Designing an antibody Fv against a CPCC family cysteine-rich protein

The site on this Allisonella protein poses a mixed chemical problem. Aromatic rings lie among charged side chains and glycine-containing loops, so a binder must cover greasy surfaces while finding partners for the polar groups beside them.

Target sequence: MEEADRSHICPVCRKHKFKWFNASEECSVCGWIDDAVQEKYPDWGGCQNDMSLNEARKAYKEGRPIE

Starting Fv: VH: QVQLQESGAEVMKPGASVKISCKATGYTSTSTLMEWMKQRPGGGLEYIGEIYMDDGSTYYNEKFKGKATFTADTSSNTAYMQLSSLTSEDSAVYYCARPGDNEMYWGQGTTLTVSS VL: DIELTQSPATLSVTPGDSVSLSCRASQSVSSSFHWYQQKSHEPPRLLIKYATHLQSGIPSRFSGSGSGTDFTLSINSVETEDFGMYFCGQVYDELITFGGGTKLEIK

Modelled complex:
């Protein structure tokens, strides 16, 4: 499997590069846990992260913790 | 209230093409994703593919490449699926679906009948 | 392609019975896995997202379990409104796939 072809930037903070696709890696900058479902469906919470991607982006911008 | 309204049932002859529409109203998410599914009588669901209506990018299940073509009209918040070179195997109910608020919203379905 | 195999194809039960529906994936999908209910002449309805998350408005008699390749939908004390088709689906990779369905019908 070509993991490098599936690497990507944290969609919340955009300051951390995940090494593996959908492997539940936690972003070292903002705490977002990589989840392909939440990236595809950005208004879904209760997946790897309790917040949805859109909720997490708002929280990060406002300086609130990601959950 | 989110609603996905599909165009009405179609009866078509083999070899023709048909274009099914799906109009979203009441939708407030920033996602522009629209997915398309096929369901034959007594059969399971098949994913045909999807379109992001904002930039027109698409993904097609390999099984449906050359059969289905997705387009969108952002001004009317409407997605389209064209099915070409129709055969009896294309007779099915076709659904559009769109994610939002911890949910998946589905159109009411468009019944396509292809018969001679 | 990730195949989802549902079993059984049909469950015939009396209201009040408790049942389990099985779905097996041909490779791990982690928890990127969902259950849908479809009643006659209706579109599917998302029942459980992400393997175990019960959707708002779905009765607590429904529950989902599993991760990886083996998933179960449980219905404790089936009610008459529960009869219909149940599909599993995975959104692990770009190609979404569904199981063939389980028909829950009155005995």
């Amino acid at each position: 499997m070509e993991e490098a072809d599936r690497s990507h930037i944290c969609p919340v903070c955009r300051k951390h590069k995940f090494k593996w696709f959908n492997a539940s890696e936690e972003c070292s900058v903002c705490g977002w846990i990589d989840d392909a479902v939440q990236e595809k469906y950005p208004d879904w919470g209760g997946c790897q992260n309790d917040m949805s991607l859109n909720e997490a982006r708002k929280a990060y911008k406002e300086g609130r913790p990601i959950e | 209230q989110v609603q996905l309204q599909e165009s009405g049932a179609e009866v078509m002859k083999p070899g023709a093409s048909v274009k099914i529409s799906c109009k979203a109203t009441g939708y407030t998410s920033t996602s522009t994703l629209m997915e398309w599914m096929k369901q034959r009588p007594g059969g399971g669901l098949e994913y045909i593919g999807e379109i992001y209506m904002d930039d027109g990018s698409t993904y097609y299940n390999e099984k449906f490449k050359g059969k289905a073509t997705f387009t969108a009209d952002t001004s009317s918040n409407t997605a389209y699926m064209q099915l070409s070179s129709l055969t009896s195997e294309d007779s099915a109910v076709y659904y559009c679906a769109r994610p939002g608020d911890n949910e998946m919203y589905w159109g009411q379905g468009t019944t396509l009948t292809v018969s001679s | 392609d990730i195949e989802l195999t549902q079993s059984p194809a049909t469950l015939s039960v009396t209201p009040g019975d408790s049942v389990s529906l099985s779905c097996r994936a041909s490779q791990s999908v982690s928890s990127s896995f969902h259950w849908y209910q479809q009643k006659s002449h209706e579109p599917p309805r998302l029942l459980i997202k992400y393997a175990t998350h019960l959707q708002s408005g779905i009765p607590s008699r429904f529950s989902g379990s599993g991760s990886g390749t083996d998933f179960t939908l449980s219905i404790n004390s089936v009610e008459t409104e529960d009869f219909g088709m149940y599909f599993c689906g995975q959104v692990y990779d770009e190609l979404i796939t569904f199981g063939g369905g389980t028909k829950l019908e009155i005995k």

All structures and outcomes here come from computation, and no affinity has been measured. Binder residues are marked HC (heavy chain) or LC (light chain) and numbered sequentially along each chain; unmarked residues belong to the target.

At the start, both chains surround Y41 and W44, while HC E35 and HC E50 form salt bridges with K40. Each round mutates the running best, initially this design, and only improvements are carried forward.

Problem: LC H34 rests against W44. What does H to R at position 34 do?

Solution: Predicted binding is about the same. Arginine adds packing and a hydrogen bond with Y41, but LC V91 loses that ring, perhaps cancelling the gain.

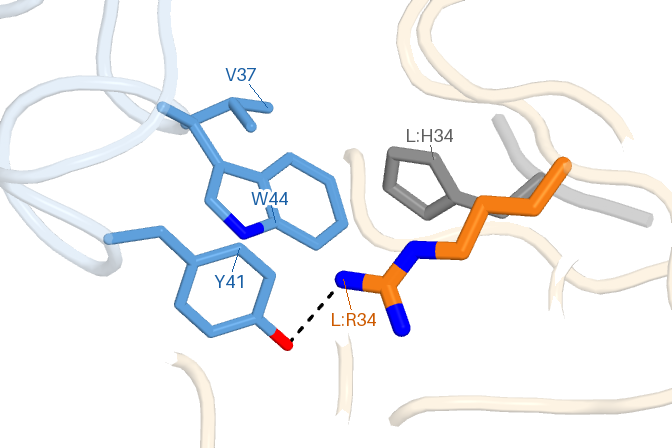
LC H to R at position 34 beside V37, Y41 and W44, with the old side chain gray, the new orange and the target blue. Each close-up shows one of several predicted models, with close polar atoms joined by dashes; the text goes by what most predictions agree on, which may be fewer bonds.

Problem: HC M104, in CDR-H3, lies against Y41 and W44. How does M to V at position 104 fare?

Solution: Computed binding goes down. Valine contacts only W44, probably being too short to span both rings.

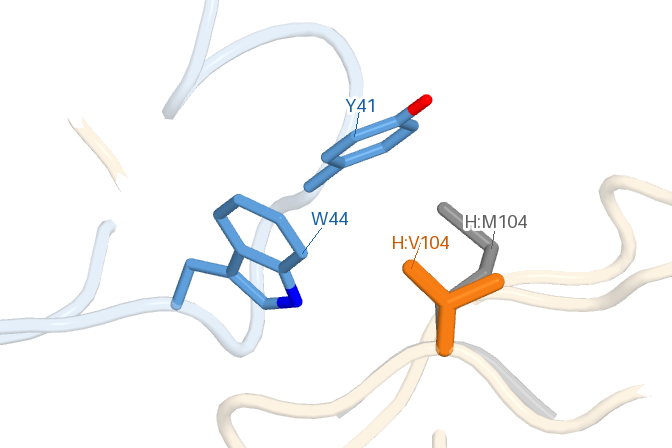
HC M to V at position 104, with Y41 and W44.

Problem: LC V91, in CDR-L3, touches Y41. What follows from V to T at position 91?

Solution: The variant outperforms in silico and becomes the running best. Threonine keeps the contact with a similar shape. Its hydroxyl may suit the partly polar surroundings, though no new hydrogen bond to the target appears.

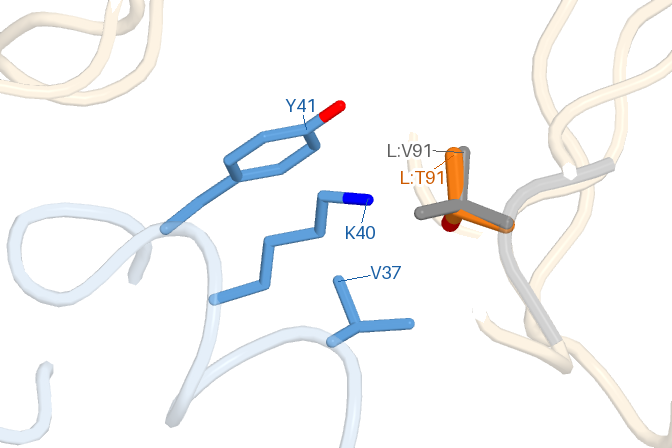
LC V to T at position 91, with V37, K40 and Y41.

Problem: HC N102 pairs backbone to backbone with D43 and hydrogen-bonds to the G45 backbone. What about N to L at position 102?

Solution: Predicted binding is far weaker. Leucine leans on W44, both bonds vanish, and HC D101 sits near the like-charged D43. Greasy contact seems a poor substitute for polar pairing here.

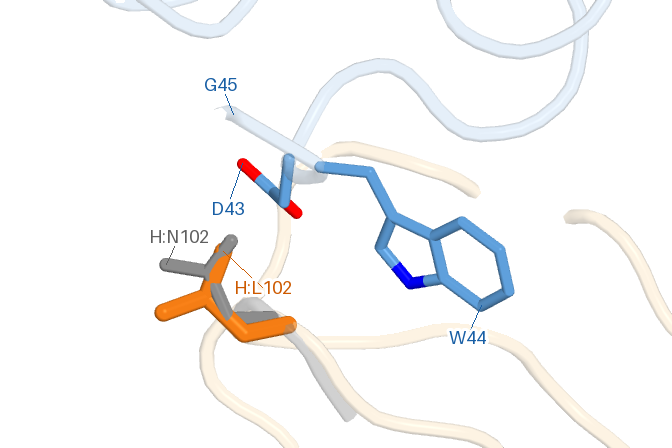
HC N to L at position 102, with D43, W44 and G45.

Problem: HC E103 hydrogen-bonds to W44 through its own backbone. Does E to L at position 103 matter?

Solution: It underperforms in silico. The bond survives and LC Y50 gains packing against Q48, while HC M104 slips off W44. A shift in CDR-H3 may be responsible, but the contacts leave this uncertain.

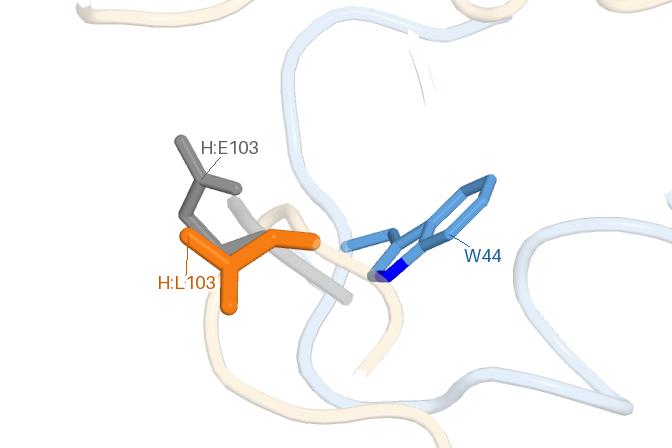
HC E to L at position 103, with W44.

Problem: HC S31 touches P42, HC Y52 grazes K40, and HC N102 and HC E103 bond to the stretch from D43 to G45. What happens with HC mutations S to N at position 31, Y to F at 52, N to G at 102 and E to P at 103?

Solution: Computed binding drops sharply. HC N31 still meets P42, HC F52 has no lasting contact, and HC G102 and HC P103 make backbone bonds to W44. Losing the D43 and G45 bonds is a plausible cause, though no mutation is isolated.

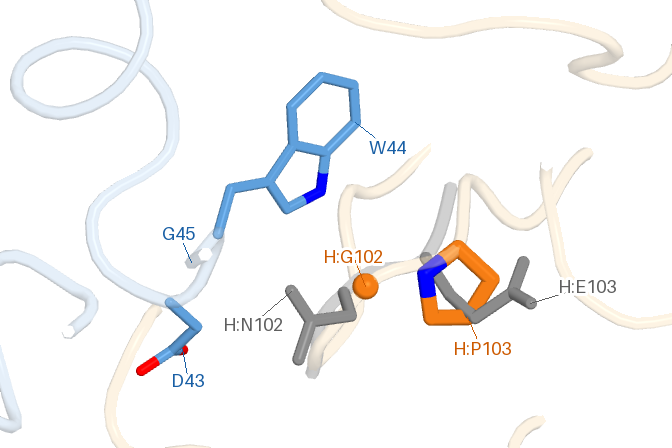
HC N to G at position 102 and E to P at 103, with D43, W44 and G45.

Problem: HC E50 pairs with K40, which HC Y52 brushes; HC P99 touches Y41; and LC Y50 contacts D35, V37 and C47. What comes of HC E to D at position 50, Y to K at 52 and P to I at 99, plus LC Y to F at 50?

Solution: The combination greatly underperforms in silico, and no reliable bound structure emerges. A shorter acid and a new positive charge near K40 could contribute, as could removing the LC Y50 hydroxyl.

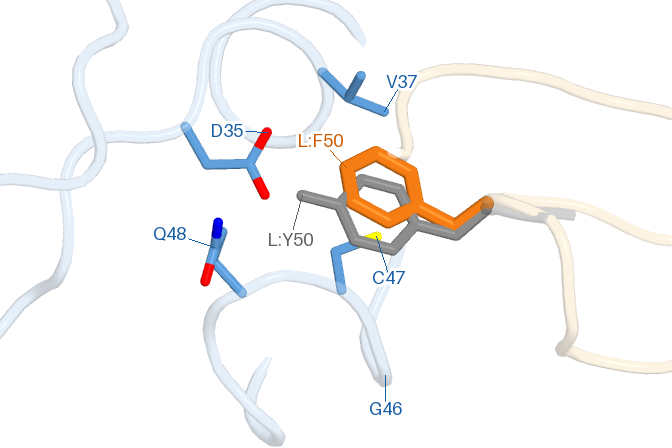
LC Y to F at position 50, overlaid on the earlier pose, with D35, V37 and C47.

Problem: HC N102 bonds to D43 and G45. How does N to Y at position 102 compare?

Solution: Predicted binding is much weaker. Tyrosine keeps the D43 backbone bond, lies against G45 and E55, and hydrogen-bonds to E55. As with leucine, however, the G45 bond disappears and HC D101 approaches D43, suggesting that asparagine holds this loop in a favorable arrangement.

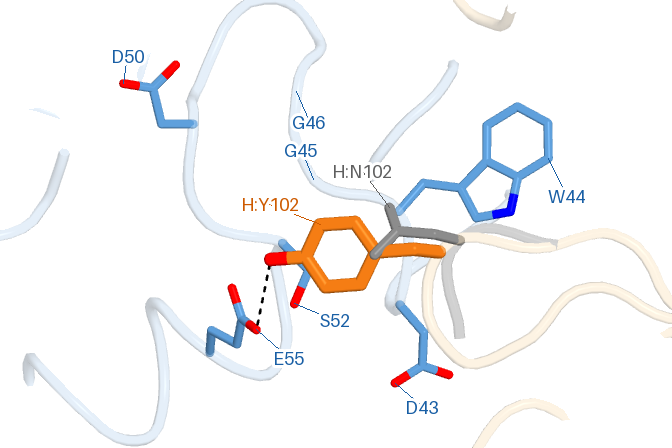
HC N to Y at position 102, with D43, G45 and E55.

Problem: HC T30, in CDR-H1, hydrogen-bonds to N54. What does T to S at position 30 change?

Solution: Computed binding holds roughly steady. Serine makes the same bond, so threonine's methyl group appears dispensable.

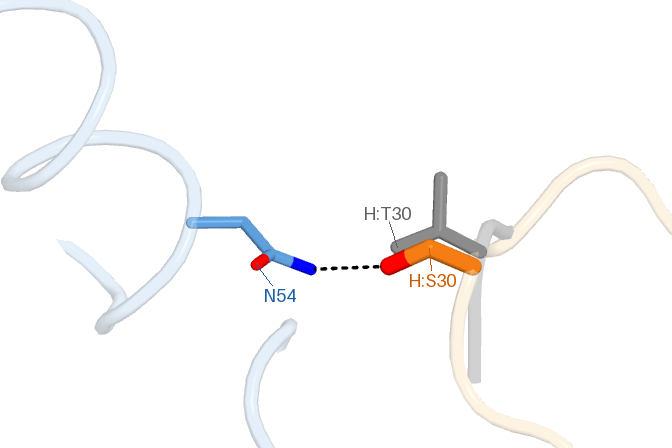
HC T to S at position 30, with N54.

Problem: HC S31 touches P42, HC E35 bonds to Y41, HC G100 skims D43 and W44, and HC E103 bonds to W44. What about HC S to Y at position 31, E to V at 35, G to E at 100 and E to Y at 103?

Solution: Computed binding falls steeply, leaving the complex uncertain. Valine cannot replace the side-chain bond to Y41, and a new acid near D43 may be repelled, but these effects cannot be separated.

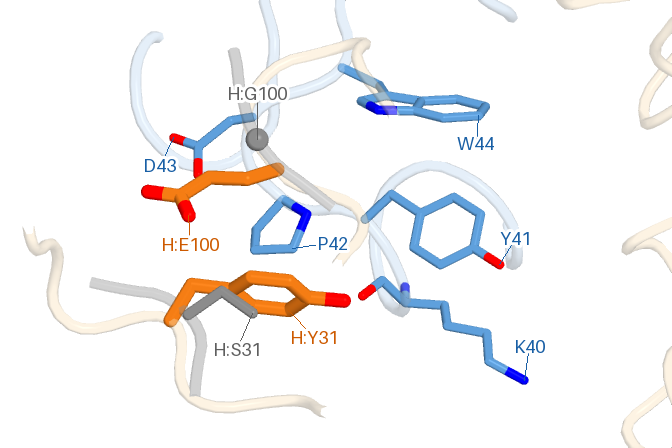
HC S to Y at position 31 and G to E at 100, overlaid on the earlier pose, with K40 through W44.

Problem: HC L33 sits against K40 and Y41. What is the effect of L to V at position 33?

Solution: Predicted binding is weaker. Valine, one carbon shorter, makes no consistent target contact, so reach probably matters.

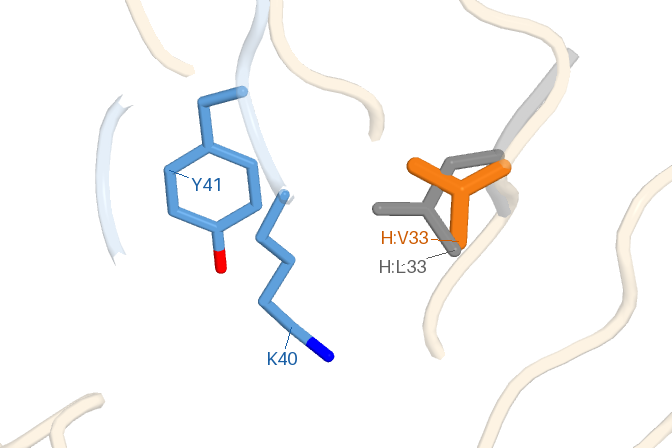
HC L to V at position 33, with K40 and Y41.

Problem: LC T91 rests on Y41. How does T to P at position 91 fare?

Solution: It underperforms in silico by a wide margin. Proline only grazes V37 and Y41, although LC Y50 gains packing against Q48. Proline's constrained backbone may distort this part of CDR-L3.

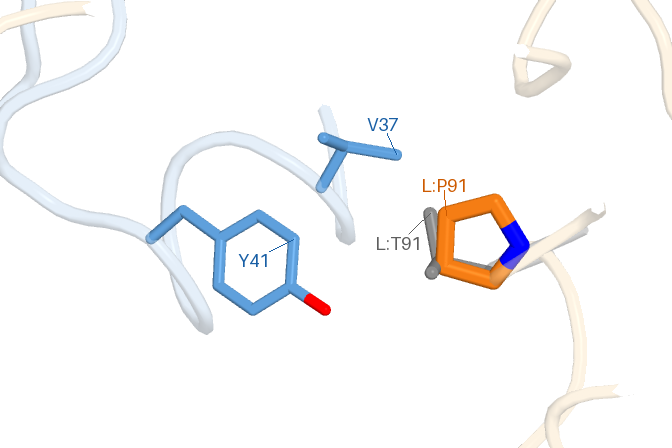
LC T to P at position 91, with V37 and Y41.

Problem: HC D101, LC S32 and LC H53 lightly touch D43, V37 and G46 respectively, while LC V29 has no regular contact. What follows from HC D to T at position 101 with LC V to I at 29, S to A at 32 and H to K at 53?

Solution: Computed binding goes up, and all four mutations enter the running best. The contacts remain marginal or absent and do not explain the gain. Less negative charge facing an acidic target may help, but no single mutation can be credited.

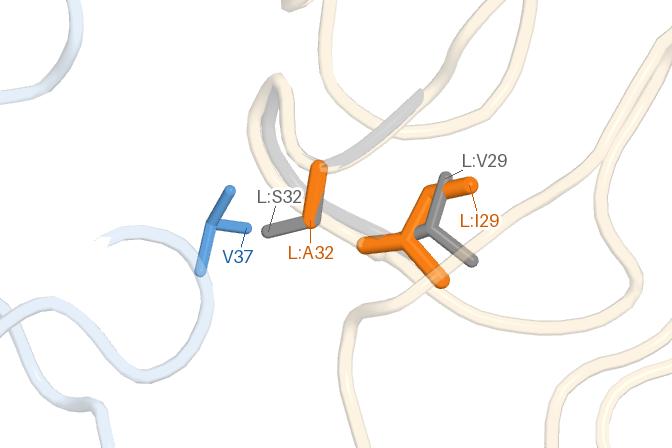
LC S to A at position 32 and V to I at 29, with V37.

Problem: LC L95, in CDR-L3, has no lasting target contact. What does L to P at position 95 do?

Solution: Predicted binding is stronger, making this the running best. Proline makes no steady contact either, but LC D93 now forms a salt bridge with R6 and lies against F21, while LC E94 pairs with K40. Proline likely shapes the loop so that its neighbors reach the target.

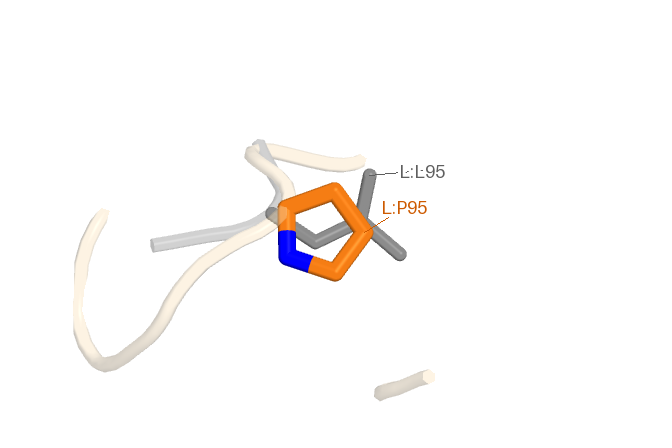
LC L to P at position 95, with no target residue near enough to draw.

Problem: HC T101 just brushes D43. What about T to W at position 101?

Solution: Computed binding barely moves. Tryptophan spreads over D43 and E55, but covering charged groups may cost as much as the added contact returns.

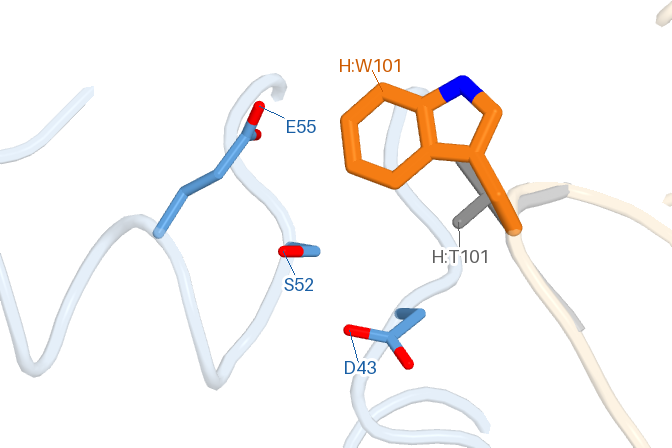
HC T to W at position 101, with D43, S52 and E55.

Problem: LC Y50, in CDR-L2, hydrogen-bonds to D35 and Q48 and covers D35, V37 and C47. What results from Y to P at position 50?

Solution: Predicted binding weakens greatly. Proline retains only C47, and losing both ring and hydroxyl probably explains the fall. Elsewhere, HC T30 gains a bond to D43 and HC M104 meets W44, but HC S31 leaves P42 and LC D93 leaves F21.

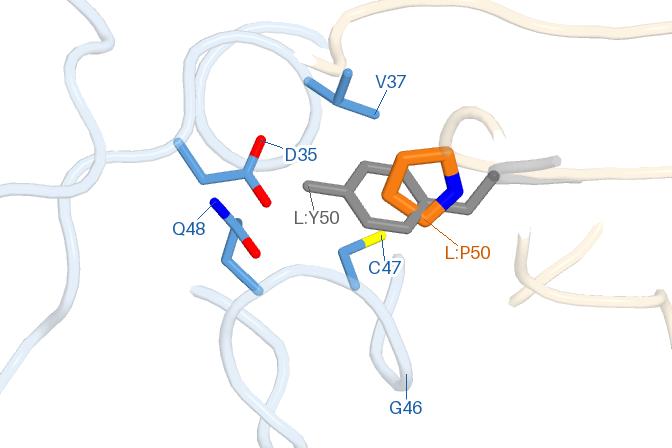
LC Y to P at position 50, with D35, V37, C47 and Q48.

Problem: LC T91 contacts Y41. How does T to I at position 91 compare?

Solution: The variant underperforms in silico. Isoleucine touches V37 as well as Y41, and HC L33 gains contact with K40. Since valine also trails threonine, a small polar side chain seems to suit this spot better than extra hydrocarbon.

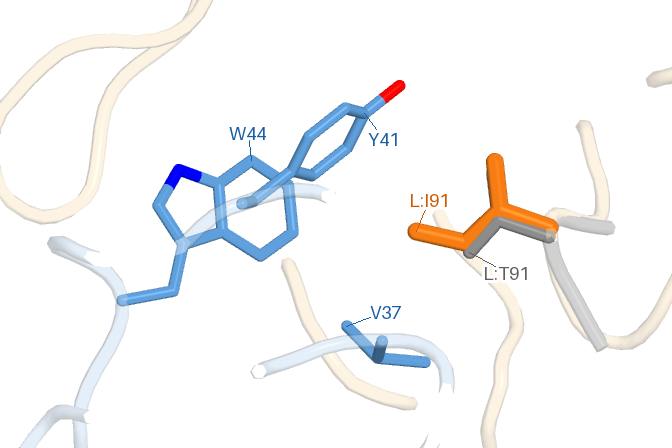
LC T to I at position 91, with V37, Y41 and W44.

Problem: HC L33 and HC P99 touch Y41, LC K53 now bonds to the G46 backbone, and LC E94 pairs with K40. What happens with HC L to V at position 33 and P to K at 99, plus LC K to I at 53 and E to K at 94?

Solution: Computed binding goes far down, with no dependable placement on the target. HC V33 is already unfavorable alone, and the new lysines may repel K40, though their share is unknown.

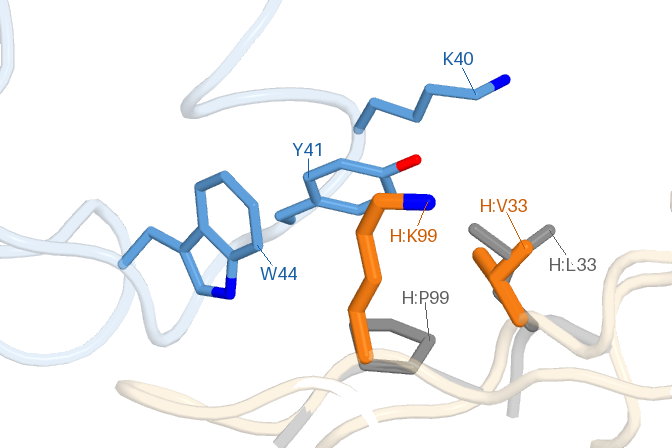
HC P to K at position 99 and L to V at 33, overlaid on the earlier pose, with K40, Y41 and W44.

The overall best is the design from round 14, carrying HC T101 and LC I29, A32, K53, T91 and P95. Its predicted binding is far stronger than the starting design's, and its interface is modelled with confidence.

Final Fv: VH: QVQLQESGAEVMKPGASVKISCKATGYTSTSTLMEWMKQRPGGGLEYIGEIYMDDGSTYYNEKFKGKATFTADTSSNTAYMQLSSLTSEDSAVYYCARPGTNEMYWGQGTTLTVSS VL: DIELTQSPATLSVTPGDSVSLSCRASQSISSAFHWYQQKSHEPPRLLIKYATKLQSGIPSRFSGSGSGTDFTLSINSVETEDFGMYFCGQTYDEPITFGGGTKLEIK

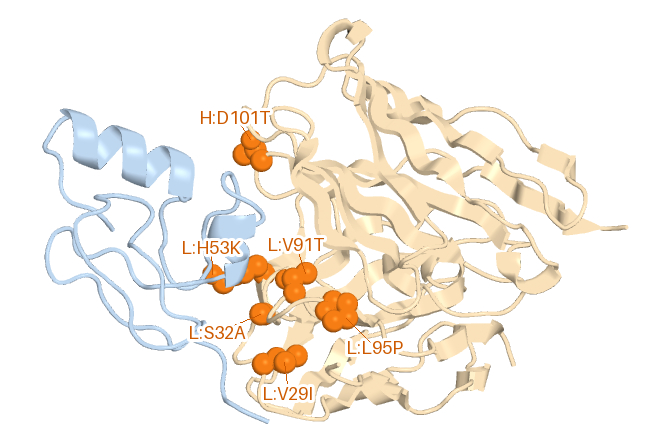
The final complex, with the target pale blue, the binder pale orange and mutated side chains as orange spheres.

The predictions favor a binder that encloses Y41 and W44. Around Y41, that means hydrophobic side chains with enough reach at HC 33 and HC 104, a small polar threonine at LC 91, and the retained HC P99 and hydrogen-bonding HC E35. W44 lies against LC H34, LC L46 and LC K49 and bonds to the CDR-H3 backbone.

Around this core, they favor asparagine at HC 102 to bond with the target's backbone, and tyrosine at LC 50 to supply both packing and hydrogen bonds. Acids at HC 50 and LC 94 meet K40, and another at LC 93 meets R6, with proline at LC 95 apparently positioning the LC pair. The changes to avoid are shortening the side chains that reach Y41, trading the bonds of HC N102 for bulk, putting proline at LC 50 or LC 91 and, more tentatively, adding positive charge near K40.